Binder mutations at the surface of a bacterial guanylate kinase

The target is a bacterial guanylate kinase.

Target sequence: MENDVKNKPATTLRSNKGILLVVSGAAGTGKGTVNASLMKNHPGYCFSVSATTRAPRPGEVDGREYHFITKEEFERAISEGNVVEYTQYCGNYYGTLKSELEKLDEGKNLILEIEVEGAMNIKRLYPDSVTVFILPPDYETLRSRLVGRGTNAADDIERRMKKALYEFTLVKNYDYAVVNHSGMADCTAEAIASIVESEKHRVSRAPGAVEEMFFLGREESK

Starting minibinder: MKKIEVEFSEENLEEFREKLEKFSPYVNPEQLEVLNEVLKSVEKGGYSDKDFELYNHFFRLMDRYEINGEDFDDSELAEFQKFLDEKKKE

This is the structural model for those sequences.
């Protein structure tokens, strides 16, 4: 469908199925800017829209800021295995419904921005997902970003530093990591786009494709 | 675009007050004054489209902060702080 519009043959072995792109990064890594650049420059990407059980605030639109559903609906989705990940805050659920993954079947790459523990759980449940961690270039840059804009409270900065450094010890569990230098969010986004495009060419994502291309209906003993 | 048709409930106003208290360490007094004036306008029912835009931006920022374990994305925070500075000059 979308390939017809471009009129270019695919170089992938099979399927136009999109990639579930799981993006993490602590405060001070610039992940929001990187993800915005990816969306702006690559029309085949979309953000996941979370579901929540809180009531809409004035001006919020169902399907835009959130999918606004009832607590009963969310809990039913959990029990039926239809929630990709979720958390609770102030008596309300927030999470990703499995129905959001339908965008992948349309050929869209789906950006799921999630913290480290959620990302590990997603990778376990969806081994074909691609996990990317966005890092600051070094310790001093991270600290500078947290100090320069955050707060007058020294203990809050220390808390954020400890959290970020702990999360960095878990980067080894991600498929990829990218470094986001100051002012270079577009370059970082292009690196992520290259990763995703390369993943679409993995042979393991197209089991049996070569067999179908060259060997189906052909037998050596025949 | 049509102006806001739905009045803010007392629950919405209490949430706004609570979030402002939580956000106050991340702004200077002039920036906080901009937000407090928006709150006052909403309380009186006389808010402008610009007040509503700032309300929405603020709550989007605070939602992300709270559900991400009390972490701001630094570029989002900086953008909002700059927006407050620009509004104060008006």

The structures are computational models, and every effect on binding is a prediction drawn from them rather than a measurement.

Were the binder to take on F8->M, N12->L, E66->I and D73->Y, the predicted result would be a large loss of binding. In the starting design, binder F8 and N12 rest against target P58, E66 lies on target Y89, and D73 hydrogen-bonds to the backbone of target G32. The candidate cannot be placed reliably, so its new contacts are unknown and the starting design remains the running best.

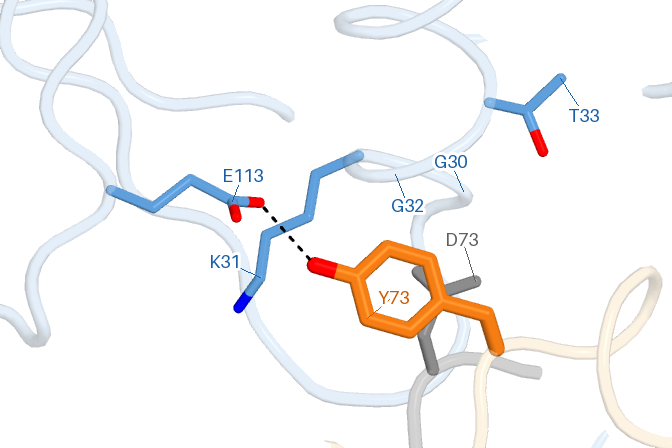
Binder D73->Y beside target G30 to T33 and E113, with the old side chain gray, the new one orange and target residues blue. Each close-up shows one of several predicted models, with close polar atoms joined by dashes; some don't hold up in repeat predictions, and the text doesn't count them.

The F8->H, Y26->E, Y65->W and D74->E variant of the binder loses predicted affinity. H8 still meets target P58, E26 forms a salt bridge with target R160, and the longer E74 reaches beyond target G28 to R145 and R149. Position 65 stays clear of the interface. These gains may be outweighed in the binder's first helix, where N12 and E15 no longer pack against target P58 and R57.

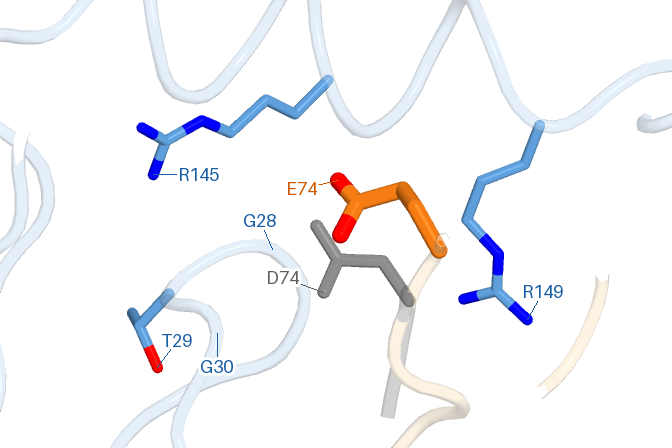
Binder D74->E with target G28, T29, G30, R145 and R149.

For E15->L, D63->S, I67->V and G69->T, the prediction is a steep decline from the running best, with no dependable binding arrangement. Binder E15 ordinarily pairs with target R57, while D63, in the third helix, bridges target R54 and R57. Removing both carboxylates probably leaves these arginines poorly compensated. The candidate also shortens the side chain resting on target Y94 and replaces a flexible loop glycine near target K163.

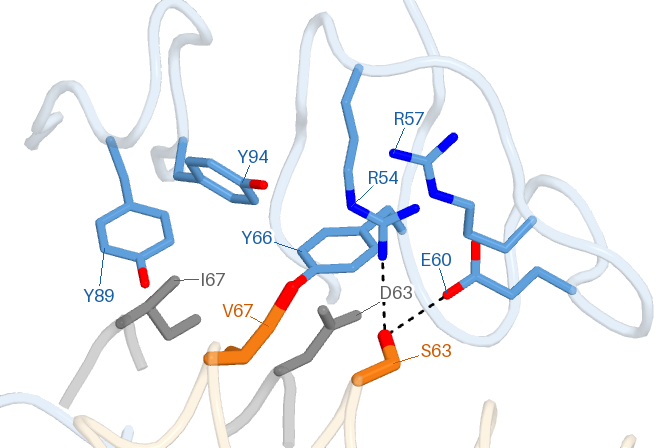
Binder D63->S and I67->V with target R54, R57, E60, Y66, Y89 and Y94.

With N12->D, V38->I, N56->L and F72->L in place, the binder is expected to bind the target better. In the third helix, N56 only grazes target P58, whereas L56 settles against target G59 and its neighbour Y55 gains a hydrogen bond to the P58 backbone. Leucine plausibly suits the exposed surface of a glycine, though its effect is not isolated. D12 keeps the contact with P58, and neither I38 nor L72 steadily touches the target. All four mutations pass into the running best.

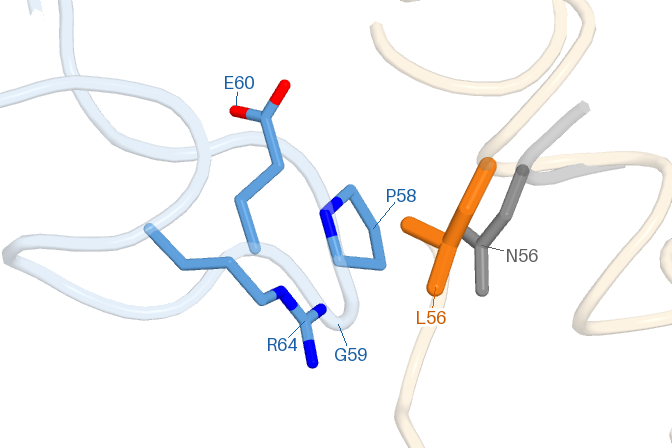
Binder N56->L with target P58, G59, E60 and R64.

Owing to F52->Y, F59->Y, I67->E and D71->N, the modelled complex weakens greatly and has no well-defined arrangement. Binder F52 and F59, which cover target G59 and R57, each acquire a hydroxyl. The likelier costs are a charge at position 67, where isoleucine lies against target Y89 and Y94, and the removal of the charge that pairs D71 with target R160.

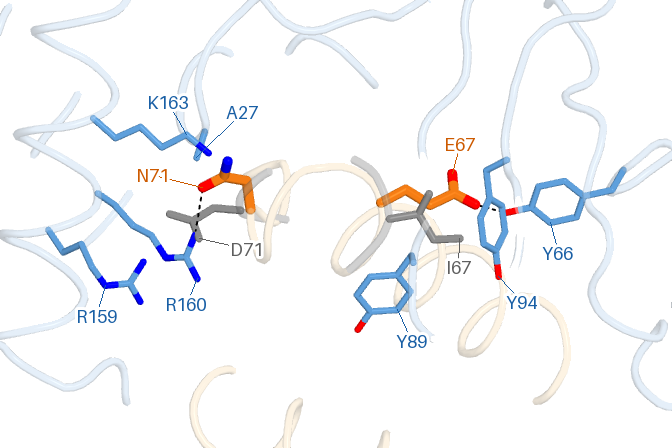
Binder I67->E and D71->N with target A27, Y66, Y89, Y94, R159, R160 and K163.

The binder is next changed by F8->G, E66->L, G69->N and L72->Q. What follows for predicted binding is severe impairment, again without a trustworthy placement. Glycine removes the ring that covers target P58, and leucine replaces the glutamate lying on target Y89. Binder G69 and L72 have no steady contacts to lose, so any effect there might act through the shape of their loop.

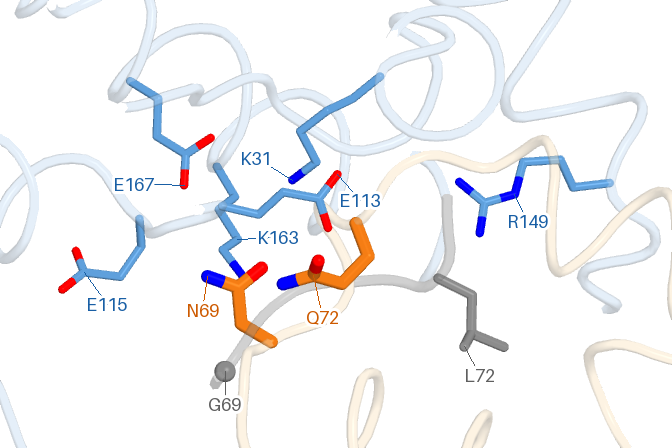
Binder G69->N and L72->Q, overlaid on the earlier design's pose, with target K31, E113, E115, R149, K163 and E167.

Were the binder to adopt E66->Y, I67->M and L72->Y, its computed binding would fall sharply. The new tyrosine at 66 still meets target Y89, but M67 shifts from target Y89 toward target Y66 while keeping Y94, and Y72 merely brushes target A27 and R149. Binder Y26 gains a hydrogen bond to target D156, yet E15 stops packing on target R57 and Y55 loses its bond to target P58. The larger side chains may disturb the seating of the whole binder.

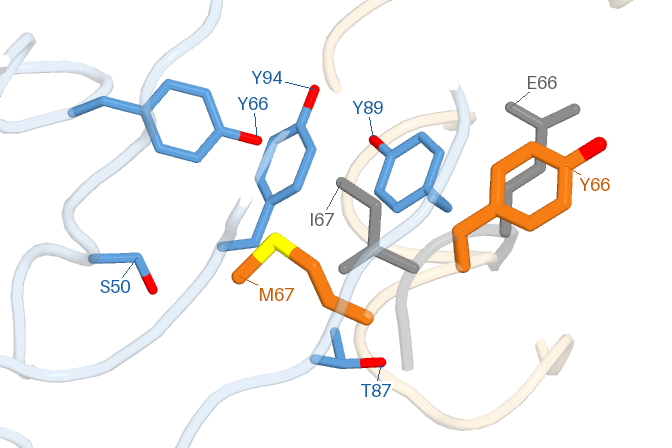
Binder I67->M and E66->Y with target S50, Y66, T87, Y89 and Y94.

The P25->A, I67->G, L72->H and D74->E variant loses much of its predicted affinity. With no side chain, binder G67 leaves target Y89 and Y94 uncovered, probably a major cost. E74 gives up the aspartate's packing on target G28 and R149, and A25 stays peripheral. A new backbone hydrogen bond from H72 to R149 does not compensate.

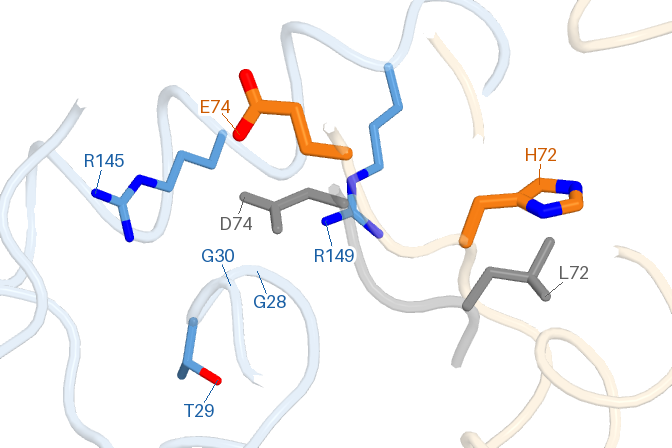
Binder D74->E and L72->H with target G28, T29, G30, R145 and R149.

For Y55->Q, F59->S, D74->E and S75->T, the models give a large decline from the running best and no reliable pose. The binder loses the aromatic rings that lie on target P58 and R57. In its fourth helix, S75 hydrogen-bonds to both the backbone and side chain of target T33, a close fit that threonine's methyl group might crowd. D74->E recurs, but always with other mutations, so its own effect is unresolved.

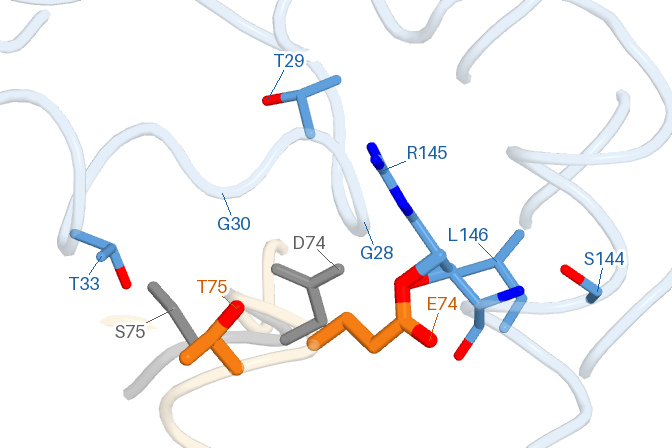
Binder D74->E and S75->T with target G28, T29, G30, T33, S144, R145 and L146.

With V27->T, F52->L and I67->L in place, the binder is predicted to bind better. L67 touches the same target tyrosines, Y89 and Y94, as isoleucine does, while L52 withdraws from target G59 and T27 makes no steady contact. The gains appear elsewhere: binder L56 reaches target E60, the E70 backbone bonds to target R160, and D71 adds a salt bridge with target R149, although Y55 loses its hydrogen bond. Leucine's different branching may seat the following loop better. All three mutations join the running best.

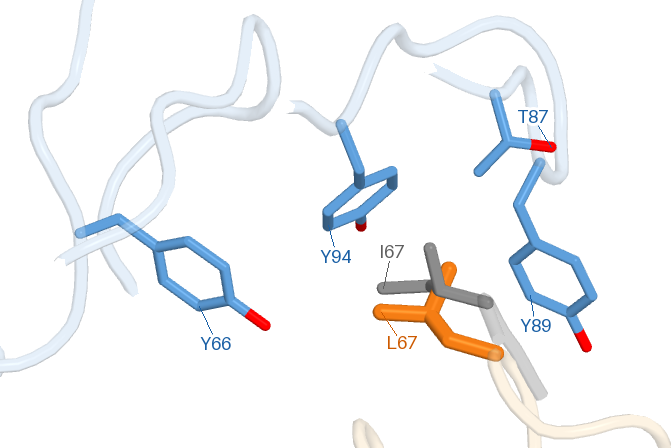
Binder I67->L with target Y66, T87, Y89 and Y94.

Owing to R64->K, E66->A, G69->A and L72->V, the complex is expected to weaken greatly. Binder K64 keeps the salt bridge with target E113, A66 still touches target Y89, and V72 retains a backbone bond to target R149, which A69 now also engages. The loop's other contacts change, however. Binder E70 trades its backbone bond to target R160 for a salt bridge with R159, and D71 loses target A27 and R149, which may account for the decline.

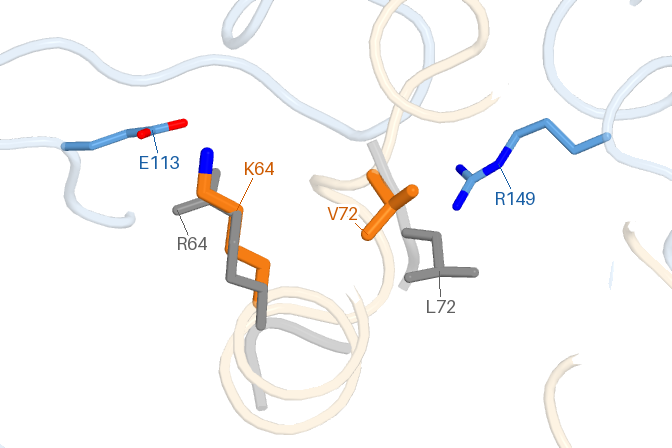
Binder L72->V and R64->K with target E113 and R149.

The binder is changed by E7->I, Y55->M and D71->V, and what follows is a large predicted impairment. V71 still rests on target A27 but cannot form aspartate's salt bridges with target R149 and R160. M55 leaves target P58, and position 7 remains marginal. The candidate thus gives up both charge pairing and ring packing, either of which could be costly.

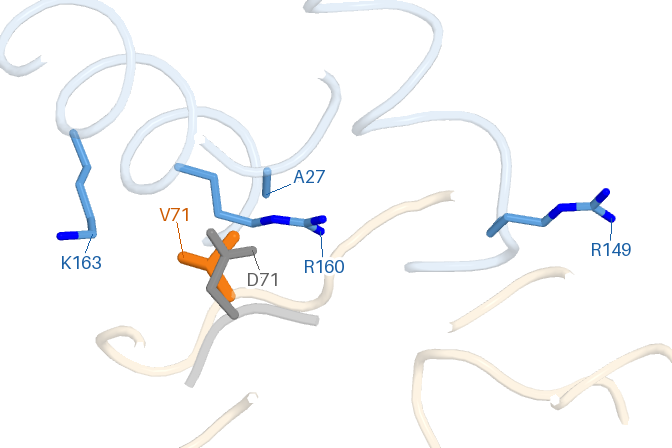
Binder D71->V with target A27, R149, R160 and K163.

Were the binder to carry D12->L, R64->Q and D73->G, the modelled result would be much weaker binding. L12 extends its packing from target P58 to R57, but binder E15 loses its own packing there. Neutral Q64 abandons the salt bridge with target E113, a plausible source of the loss, and G73 gives up light contact with target G30 to T33.

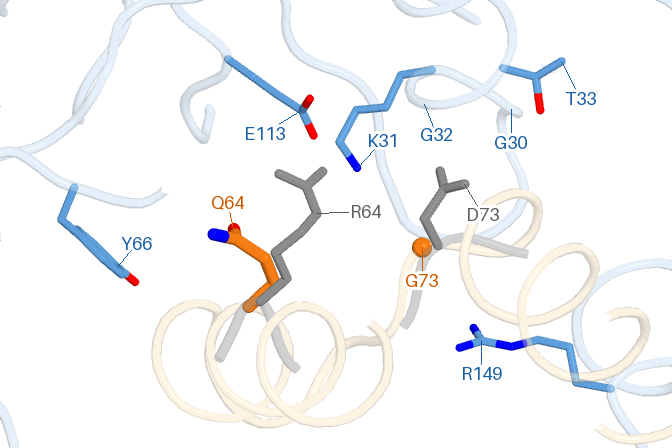
Binder D73->G and R64->Q with target G30 to T33, Y66, E113 and R149.

The K22->R, L56->H and F59->I variant suffers a large drop in computed affinity. R22, like the lysine, only skims target Y89. H56 gains a hydrogen bond to the backbone of target P58 and keeps G59, but loses E60. I59 still meets target R57, though without an aromatic face to offer its guanidinium group, and binder K19 now sits near that like charge. These modest changes only partly explain so large a drop.

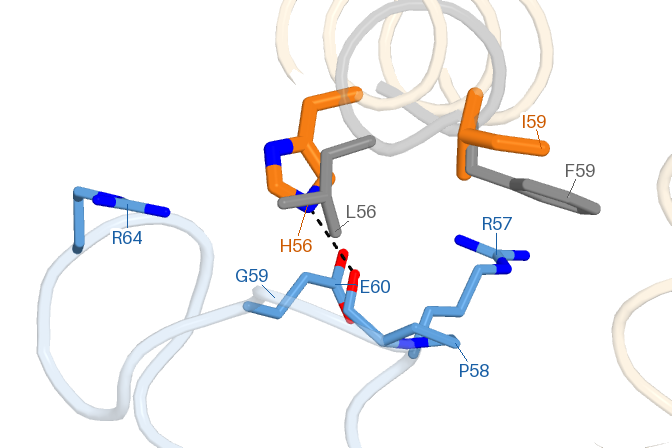
Binder L56->H and F59->I with target R57, P58, G59, E60 and R64.

For D12->M, R64->K and L67->V, the prediction is a steep decline from the running best. Each new side chain keeps its target partners: P58 for M12, E113 for K64, and Y89 and Y94 for V67. Yet the binder shifts, losing the packing of its V6 on target G59 and E15 on target R57, along with the E70 backbone bond to target R160. Shorter side chains at 64 and 67 may require a different seating to reach the same partners.

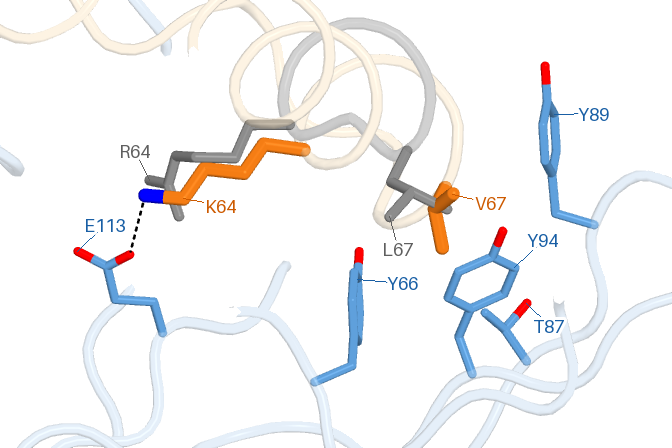
Binder L67->V and R64->K with target Y66, T87, Y89, Y94 and E113.

The best design overall carries N12->D, V27->T, V38->I, F52->L, N56->L, I67->L and F72->L. It has a confidently modelled interface and is predicted to bind far better than the starting design.

Final sequence: MKKIEVEFSEEDLEEFREKLEKFSPYTNPEQLEVLNEILKSVEKGGYSDKDLELYLHFFRLMDRYELNGEDLDDSELAEFQKFLDEKKKE

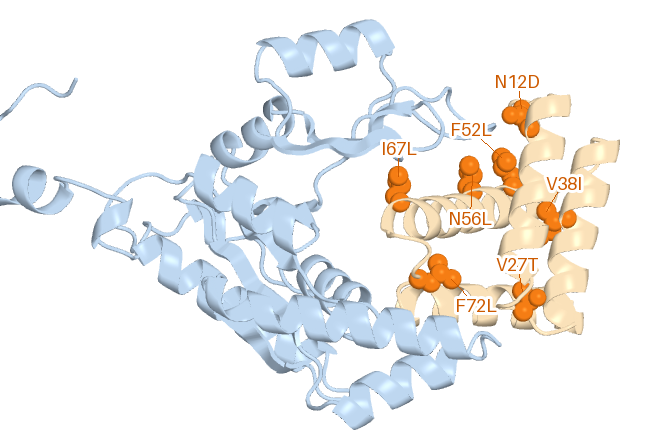
The whole final complex, with the target pale blue, the binder pale orange and side chains that differ from the start as orange spheres.

Since no mutation is tested alone, the preferences at individual positions are inferences. The predictions favor a binder that covers the target's R57 to E60 loop with aromatic residues at 8, 55 and 59 and leucine at 56, while E15 and D63 pair with the target's arginines at 57 and, for D63, 54. They favor leucine at binder position 67 against target Y89 and Y94, glutamate at 66 alongside it, and arginine at 64 opposite target E113. Further along, they favor aspartate at 71 between target R149 and R160, aspartate at 74 beside R149, and a small hydroxyl side chain at 75 against target T33.

The models argue against neutralizing these salt bridges, removing the rings over the target's loop, or placing a charged or very small residue at binder position 67. Candidates that replace binder G69 also fare poorly. An added hydrogen bond or salt bridge is no assurance of better predicted binding when it comes at the expense of contacts elsewhere on the interface.